Designing a minibinder against a HipA-like protein

The target is a HipA-like C-terminal domain-containing protein from Actinomycetes.

Target sequence: MVAAGETSQGRRPAAETDVSAWAVIRDEPGGRDPNKRWVAPDADSPRHEHWLWKSRQPTGDGSEYALTDCAEVVVSLLAMTLGIPAAECRYAVCDGELGLISRNVAPEGYSLNTGRTYLPEVDGYVRLPERGAEDGAAGRMRLDRGYTLESVRTVLADVAPPPGVGGYTAFGVFAGYLVLDALVGNSDRHPGNWALLESGEGARHLAPTYDHGTALGAGLTASNRAVRDPIAFARRGRANPFTPARQLLVDLALDAVHRSGAYGWLDGVATLDEVRIRATLEAPGERLSVDASTFMRRVVLENRRRLCDGDTAED

Starting binder: MIDEIKEDVAILASGGGNFYAQKRVIKNLKELEDIDFMKRLLKKMKDEGNPDYIDVIKVLEERLK

Computed backbone of the complex, before any changes:
Amino acid sequence: MVAAGETSQGRRPAAETDVSAWAVIRDEPGGRDPNKRWVAPDADSPRHEHWLWKSRQPTGDGSEYALTDCAEVVVSLLAMTLGIPAAECRYAVCDGELGLISRNVAPEGYSLNTGRTYLPEVDGYVRLPERGAEDGAAGRMRLDRGYTLESVRTVLADVAPPPGVGGYTAFGVFAGYLVLDALVGNSDRHPGNWALLESGEGARHLAPTYDHGTALGAGLTASNRAVRDPIAFARRGRANPFTPARQLLVDLALDAVHRSGAYGWLDGVATLDEVRIRATLEAPGERLSVDASTFMRRVVLENRRRLCDGDTAED
Amino acid sequence: MIDEIKEDVAILASGGGNFYAQKRVIKNLKELEDIDFMKRLLKKMKDEGNPDYIDVIKVLEERLK
Repeated sequence: MVAAGETSQGRRPAAETDVSAWAVIRDEPGGRDPNKRWVAPDADSPRHEHWLWKSRQPTGDGSEYALTDCAEVVVSLLAMTLGIPAAECRYAVCDGELGLISRNVAPEGYSLNTGRTYLPEVDGYVRLPERGAEDGAAGRMRLDRGYTLESVRTVLADVAPPPGVGGYTAFGVFAGYLVLDALVGNSDRHPGNWALLESGEGARHLAPTYDHGTALGAGLTASNRAVRDPIAFARRGRANPFTPARQLLVDLALDAVHRSGAYGWLDGVATLDEVRIRATLEAPGERLSVDASTFMRRVVLENRRRLCDGDTAED
Repeated sequence: MIDEIKEDVAILASGGGNFYAQKRVIKNLKELEDIDFMKRLLKKMKDEGNPDYIDVIKVLEERLK
């Protein structure tokens, strides 16, 4: 008998959690988007067993589904390998729909408040109203002015780092988030994509990083990915929300490391095993085509090289 | 609507495959009735050769058949 049915013939699908029978937790923040909902194994599950279900989103042209589940899970796994605090993500299925679940990062007794709550208190920061929001409808969010490493440092000055991350300030850990963003091509680190956890007694620490679904070119269609050079794609990665506009992700990450002294994140990137990167991108199985897996791997490898070499001059 | 399209095209020009800007541009271009603007945008995008425009170009070409 062939042991466990394992042979040389093929990839097995990534392990996934079927959440179809899980309880819906409707009173958690952020649970109102029809493509997202808070779920837990039982209605009385503790908060660390609350997970945010996210279905796949259509691509911009609507022709297929973006690979957002794969991006979030891969980025979470890479963060874990690098010691960067991140929300745990797992592949999931809900009523036959493919997606992911992301573990609640707010422990019992803590509330989660994003950077949008705190940044307006910083001198020189201007939160701009959403375009089209004057009539009470959800509008398009405009980019805030004064969103800089210094404004983030100011918010984080009296904030503890996430628990279990020794040797860094909160801003030093945030520099790690920017290193991760540069590594995976996450152009969307806006003020809503990081947060503080606050206790009722007023203790604050930086939350683990979350919401990586636009990383790795996850929004590219299969046909567009097939004709794009992954090296050139990596080199065009920019930190769109930050001031000044159009900064390269690698430049911003290196600047944050320099300002914080958190060089350990770059040391970790330099030792990141290429075999591990390949395995992480092959783990999705049939959720991620060989071509998409190869593209994403090449993006990560080029960005790793650029972070380690300090090579920021490109395209 | 045209101003929104212009702003989101500038975001696309910055690279990184901005997923949300792309979705908004495509949605708006499918609803836009200003044929002359669409012709000018298509020419501009083809002349620039930016690979982040590829899906927007496809939508414009379909609209302008």

All structures and binding effects here are computed rather than measured, and may be mistaken.

Step 1 applies Ala21Lys/Lys23Gln to helix 2 of the starting binder, our first reference, which has no reliable pose to read contacts from. The variant ranks worse. It has no dependable placement either, so the cause is unclear.

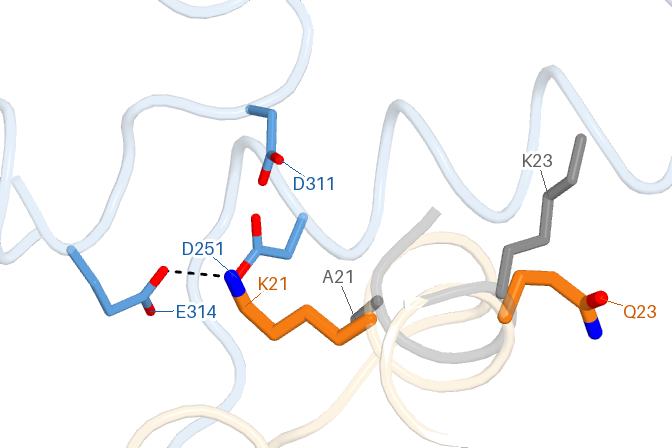
Ala21Lys/Lys23Gln near target Asp251, Asp311 and Glu314, with the old binder overlaid on the new pose, old side chains gray, new ones orange and target residues blue. These views use one predicted model apiece and draw its polar contacts as dashes; the text goes by what most predictions agree on, which may be fewer bonds.

Step 2 tries Phe19Asn/Ile54Asp, making hydrophobic residues in helices 2 and 4 polar. Predicted binding is reduced, and no trustworthy pose emerges to explain why.

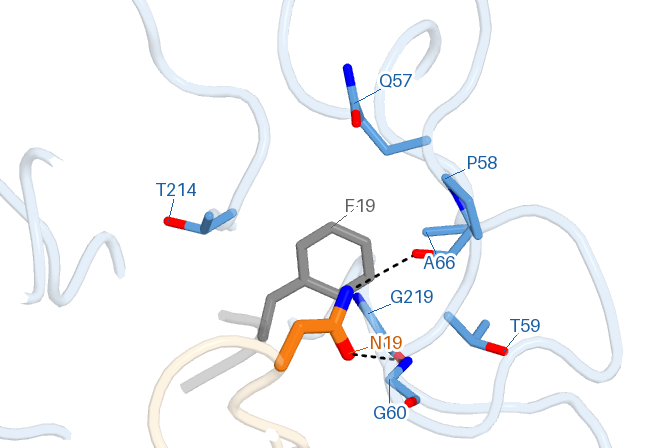
Phe19Asn near target Thr59, Thr214 and Gly219.

Step 3, Asn18Arg/Arg24Glu/Asp52Phe, changes charges in helix 2, the loop before it and helix 4. It comes out behind in the prediction, its placement still uncertain.

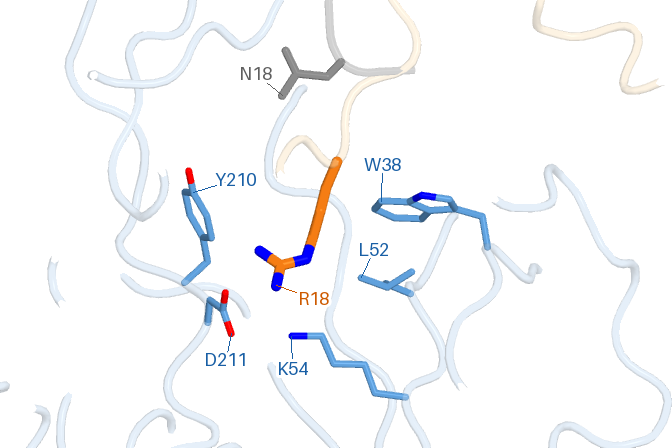
Asn18Arg near target Trp38, Tyr210 and Asp211, with the old binder overlaid.

Step 4 makes Phe19Met/Lys23Gln/Ile54Asp, again on the starting binder. It ranks far better and becomes the reference, now with a defined pose. Met19 nestles against target Thr59, Thr68, Thr214 and Gly219, Gln23 hydrogen-bonds to the backbone of target Pro58, and Asp54 has no lasting partner. Flexible methionine may suit this patch of small residues, though its contribution is not isolated.

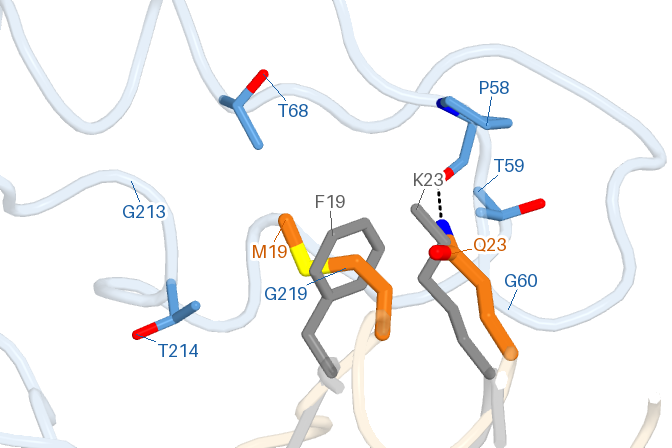
Phe19Met/Lys23Gln with target Pro58, Thr59, Thr68 and Thr214.

Step 5 is Ile5Tyr/Asp55Glu. Ile5 in helix 1 has no stable contact, while Asp55 in helix 4 hydrogen-bonds to target Asn224 near the like-charged target Asp61. Predicted binding is essentially unchanged, so the reference stays. Tyr5 finds no partner and Glu55 keeps the same neighbours. The pose shifts, with gains and losses elsewhere that may cancel.

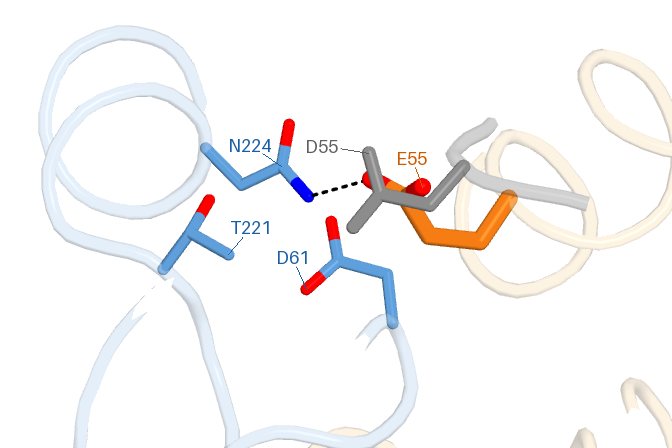
Asp55Glu with target Asp61, Thr221 and Asn224.

In step 6, Ile2Asp/Gln22Met replaces a helix 1 residue without steady contacts and a helix 2 residue resting on target Gly60. The modelled interface improves, and both edits are kept. Asp2 stays unengaged, Met22 still covers Gly60, and binder Asp52 gains a salt bridge to target Arg236. That bridge, or less polar packing on the glycine, may help.

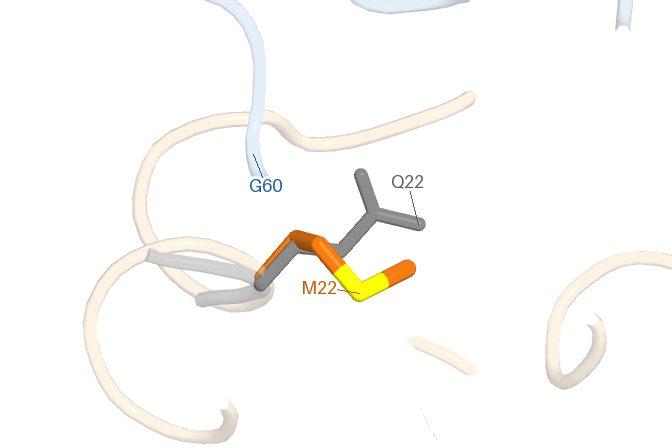
Gln22Met beside target Gly60.

Step 7, Ile5Tyr/Lys6Val/Ala21Lys, alters positions in helices 1 and 2 that lack consistent contacts. It comes out ahead in the prediction and is carried forward. In a shifted pose with rearranged salt bridges, Tyr5 hydrogen-bonds to target Asp135 and Arg142, Lys21 pairs with target Asp188, and Val6 remains free. The added polar contacts plausibly help, though step 5 shows that tyrosine does not always engage.

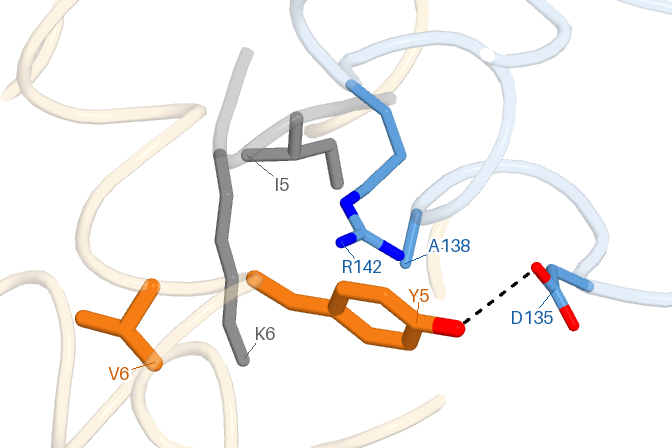
Ile5Tyr/Lys6Val with target Asp135, Ala138 and Arg142, the old binder overlaid.

Step 8 restores starting residues with Met19Phe/Lys21Ala/Asp54Ile. Met19 occupies the target's threonine patch, Lys21 pairs with target Asp188, and Asp54 by now bridges to target Arg228. The result ranks far worse. Both salt bridges vanish, Phe19 misses target Thr59 and Ala218, and binder Gly17 loses its backbone bond to target Gly219. These losses probably add up.

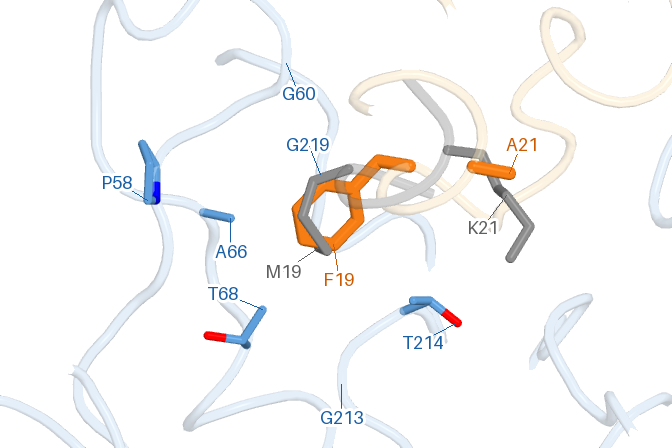
Met19Phe/Lys21Ala with target Ala66, Thr68, Thr214 and Gly219.

Step 9 introduces Gly16Met/Gly17Tyr/Val25Lys. In the loop, Gly16 grazes target Phe233 and Gly17 bonds to target Gly219; in helix 2, Val25 brushes target Met141. Predicted binding is sharply reduced. No reliable pose remains, perhaps because bulky side chains disrupt the loop's close approach, or because lysine suits a methionine neighbour poorly.

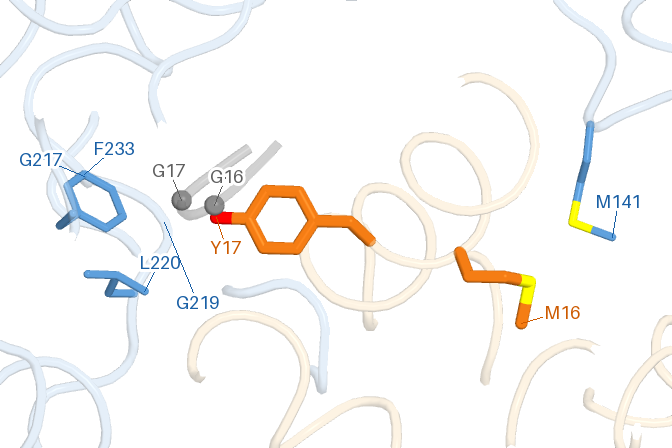
Gly16Met/Gly17Tyr laid onto the earlier pose, near target Gly217, Gly219 and Phe233.

Step 10 is Tyr5Val/Ser14His/Asn28Gln. The old residues, in helices 1 and 2, all hydrogen-bond to the target: Tyr5 to Asp135 and Arg142, Ser14 to Asn240, and Asn28 to Arg140. The modelled interface deteriorates. Gln28 preserves its bond, but Val5 can only pack and His14 turns to target Arg236 and Arg238. Losing the original bonds at positions 5 and 14 is a likely cost.

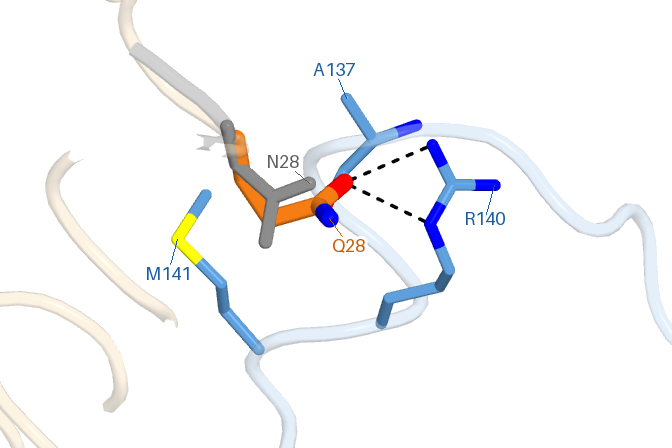
Asn28Gln with target Ala137, Arg140 and Met141.

Step 11, Tyr20Asn/Gln23Val, edits helix 2, where Tyr20 lies against target Gln57 and Thr214 and Gln23 bonds to target Pro58. This pair ranks worse. Asn20 makes no lasting contact, and Val23 touches target Gly60 but has no side-chain hydrogen-bond donor. Both are probably too short to replace what was there.

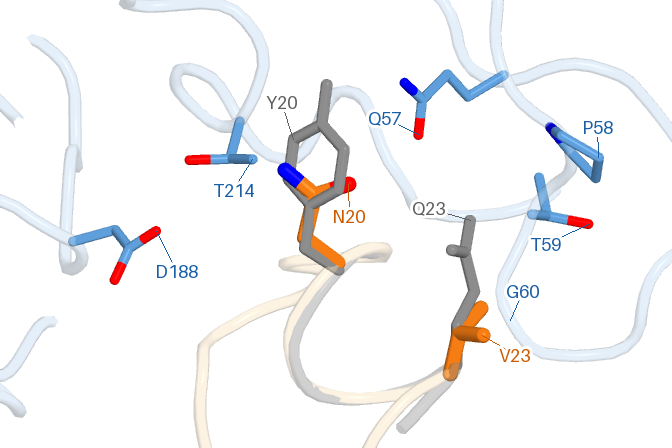
Tyr20Asn/Gln23Val with target Gln57, Pro58, Gly60 and Thr214.

Step 12, Gly17Ser/Tyr20Ser/Ile26His, changes the backbone-bonding glycine, the same tyrosine, and a helix 2 residue skimming target Gly60 and Asp61. It falls far behind in the prediction. His26 leans on Asp61, but both serines make only glancing contact. The lost bond to target Gly219 and the missing ring packing likely outweigh that gain.

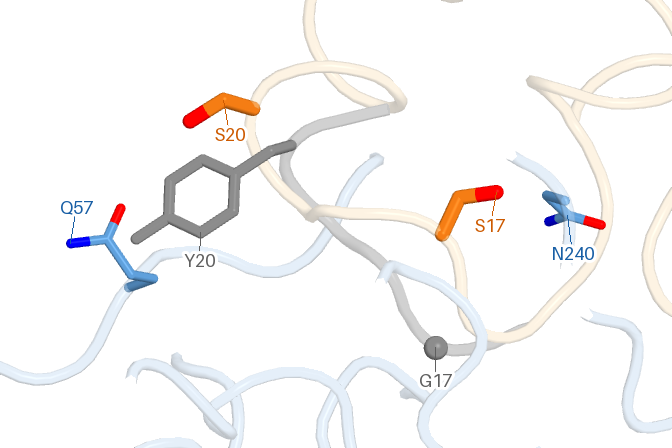
Gly17Ser/Tyr20Ser near target Gln57 and Asn240, with the old binder overlaid.

Step 13 tries Gly17Trp/Arg24Glu, at that glycine and a helix 2 arginine lightly touching target Arg140. Predicted binding is reduced. Trp17 packs against target Ser187, Phe233 and Arg236, and Glu24 forms a salt bridge with Arg140. However, the bond to target Gly219 goes, as do polar contacts from binder Glu4, Tyr5 and Ser14, suggesting that local gains can unsettle the wider interface.

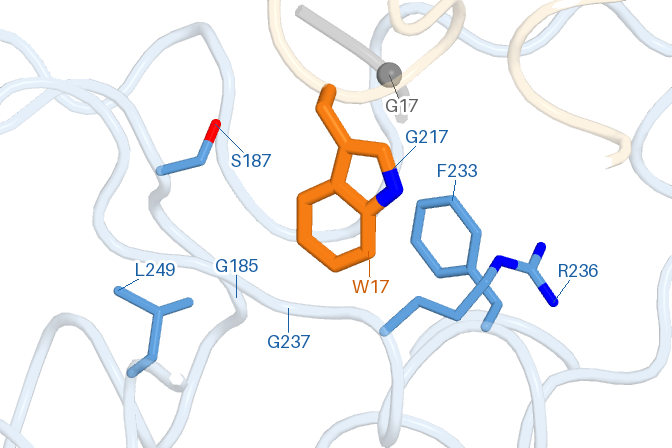
Gly17Trp among target Ser187, Phe233 and Arg236.

Step 14, Lys44Tyr/Asp55Asn, replaces residues near like charges: Lys44 in helix 3 by target Arg246, and Asp55 by target Asp61. The variant ranks far worse. Tyr44 hydrogen-bonds to Arg246, but Asn55 lacks the bond to target Asn224, and binder Ser14 now meets target Asn240 through its backbone instead. The original bonds may matter more than the apparent repulsion.

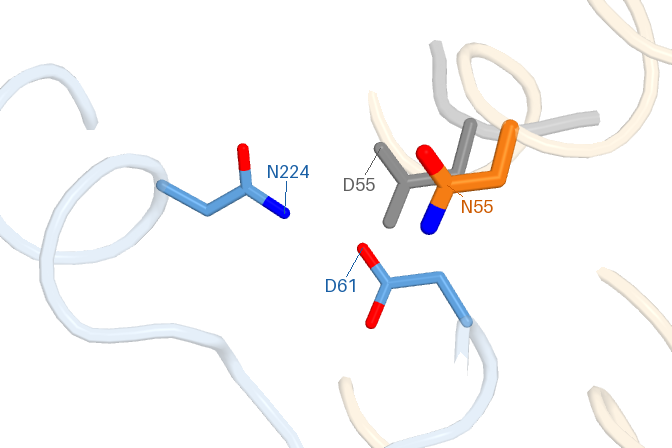
Asp55Asn with target Asp61 and Asn224.

Step 15 is Val9Phe/Ile11Thr/Asn18Ser. In helix 1, Val9 touches target Met141 and Ile11 sits among target Leu143, Asn240, Ala245 and Arg246; the loop's Asn18 hydrogen-bonds to target Asp188. The prediction is about level, and the edits are not kept. Phe9 stays on Met141, Thr11 trades Ala245 for a hydrogen bond to Arg246, and Ser18 releases Asp188, apparently an even exchange.

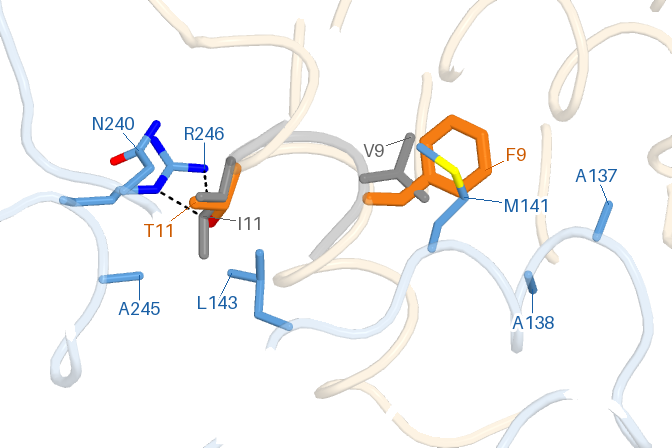
Val9Phe/Ile11Thr with target Met141, Leu143, Asn240 and Arg246.

Step 16 makes Glu31Lys/Asp55Glu. Glu31 in helix 2 has no regular partner, and Asp55 bonds to target Asn224. The modelled interface improves, giving a new reference. Glu55 keeps that bond and adds packing on target Asp61, while Lys31 sits near target Arg140. Both face like charges, and Asp55Glu was part of the neutral step 5, so the contacts do not readily explain the gain.

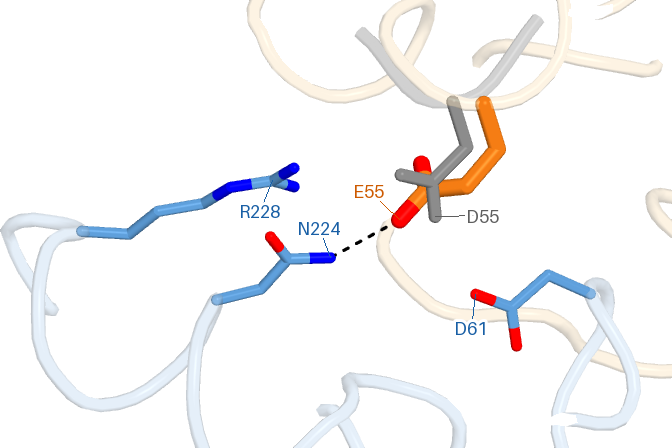
Asp55Glu with target Asp61, Asn224 and Arg228.

Step 17 applies Tyr5Glu/Glu7Tyr/Asn50Tyr. Tyr5 bonds to target Asp135, Glu7 in helix 1 pairs with target Arg246, and loop residue Asn50 bonds to target Arg236. Predicted binding is greatly reduced. Glu5 bridges to target Arg140, Tyr7 only grazes target Ala245, and Tyr50 rests on Arg246, probably a poor return for the polar contacts surrendered.

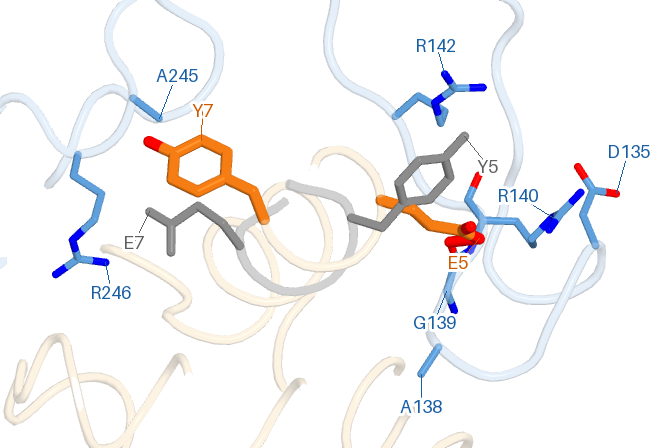
Tyr5Glu/Glu7Tyr with target Asp135, Arg140, Ala245 and Arg246.

The best design is the reference from step 16, which ranks far better than the start and has a confidently modelled interface. It carries Ile2Asp/Ile5Tyr/Lys6Val/Phe19Met/Ala21Lys/Gln22Met/Lys23Gln/Glu31Lys/Ile54Asp/Asp55Glu.

Final binder: MDDEYVEDVAILASGGGNMYKMQRVIKNLKKLEDIDFMKRLLKKMKDEGNPDYDEVIKVLEERLK

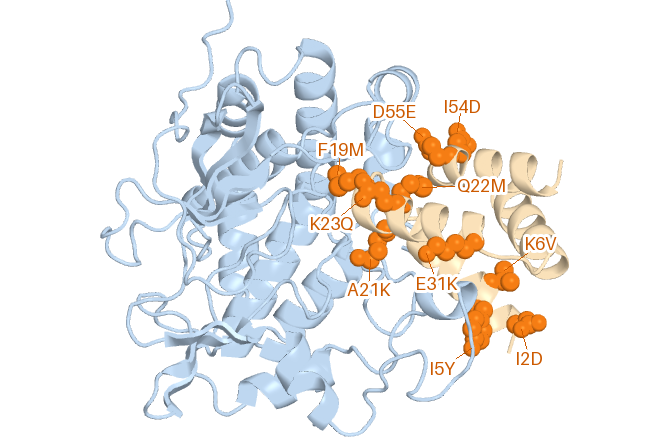
The final complex, with the target pale blue, the binder pale orange and side chains that differ from the start as orange spheres.

Because the edits came in groups, preferences at single positions are inferences. At the centre of the binder, the predictions favor Gly17 for a backbone bond to target Gly219, flexible Met19 on the threonine patch and aromatic Tyr20 against target Gln57 and Thr214. Beside them, they favor positive Lys21 for target Asp188 and a hydrogen-bond donor, Gln23, for the backbone of target Pro58.

Around that centre, the modelled site is rich in arginine and suits acidic partners. Binder Glu4, Glu7, Asp8 and Glu48 meet target Arg142, Arg145 and Arg246, while binder Asp52 and Asp54 meet target Arg228. Nonpolar binder residues at 9, 11, 12, 25 and 29 cover target Met141 and Leu143, with some latitude at 9 and 11. Hydrogen bonds from binder Tyr5, Ser14 and an acid at 55 reach target Asp135, Asn240 and Asn224, respectively.

The predictions disfavor replacing Gly17, shrinking Tyr5 or Tyr20, and giving up an existing hydrogen bond merely to remove a nearby like charge.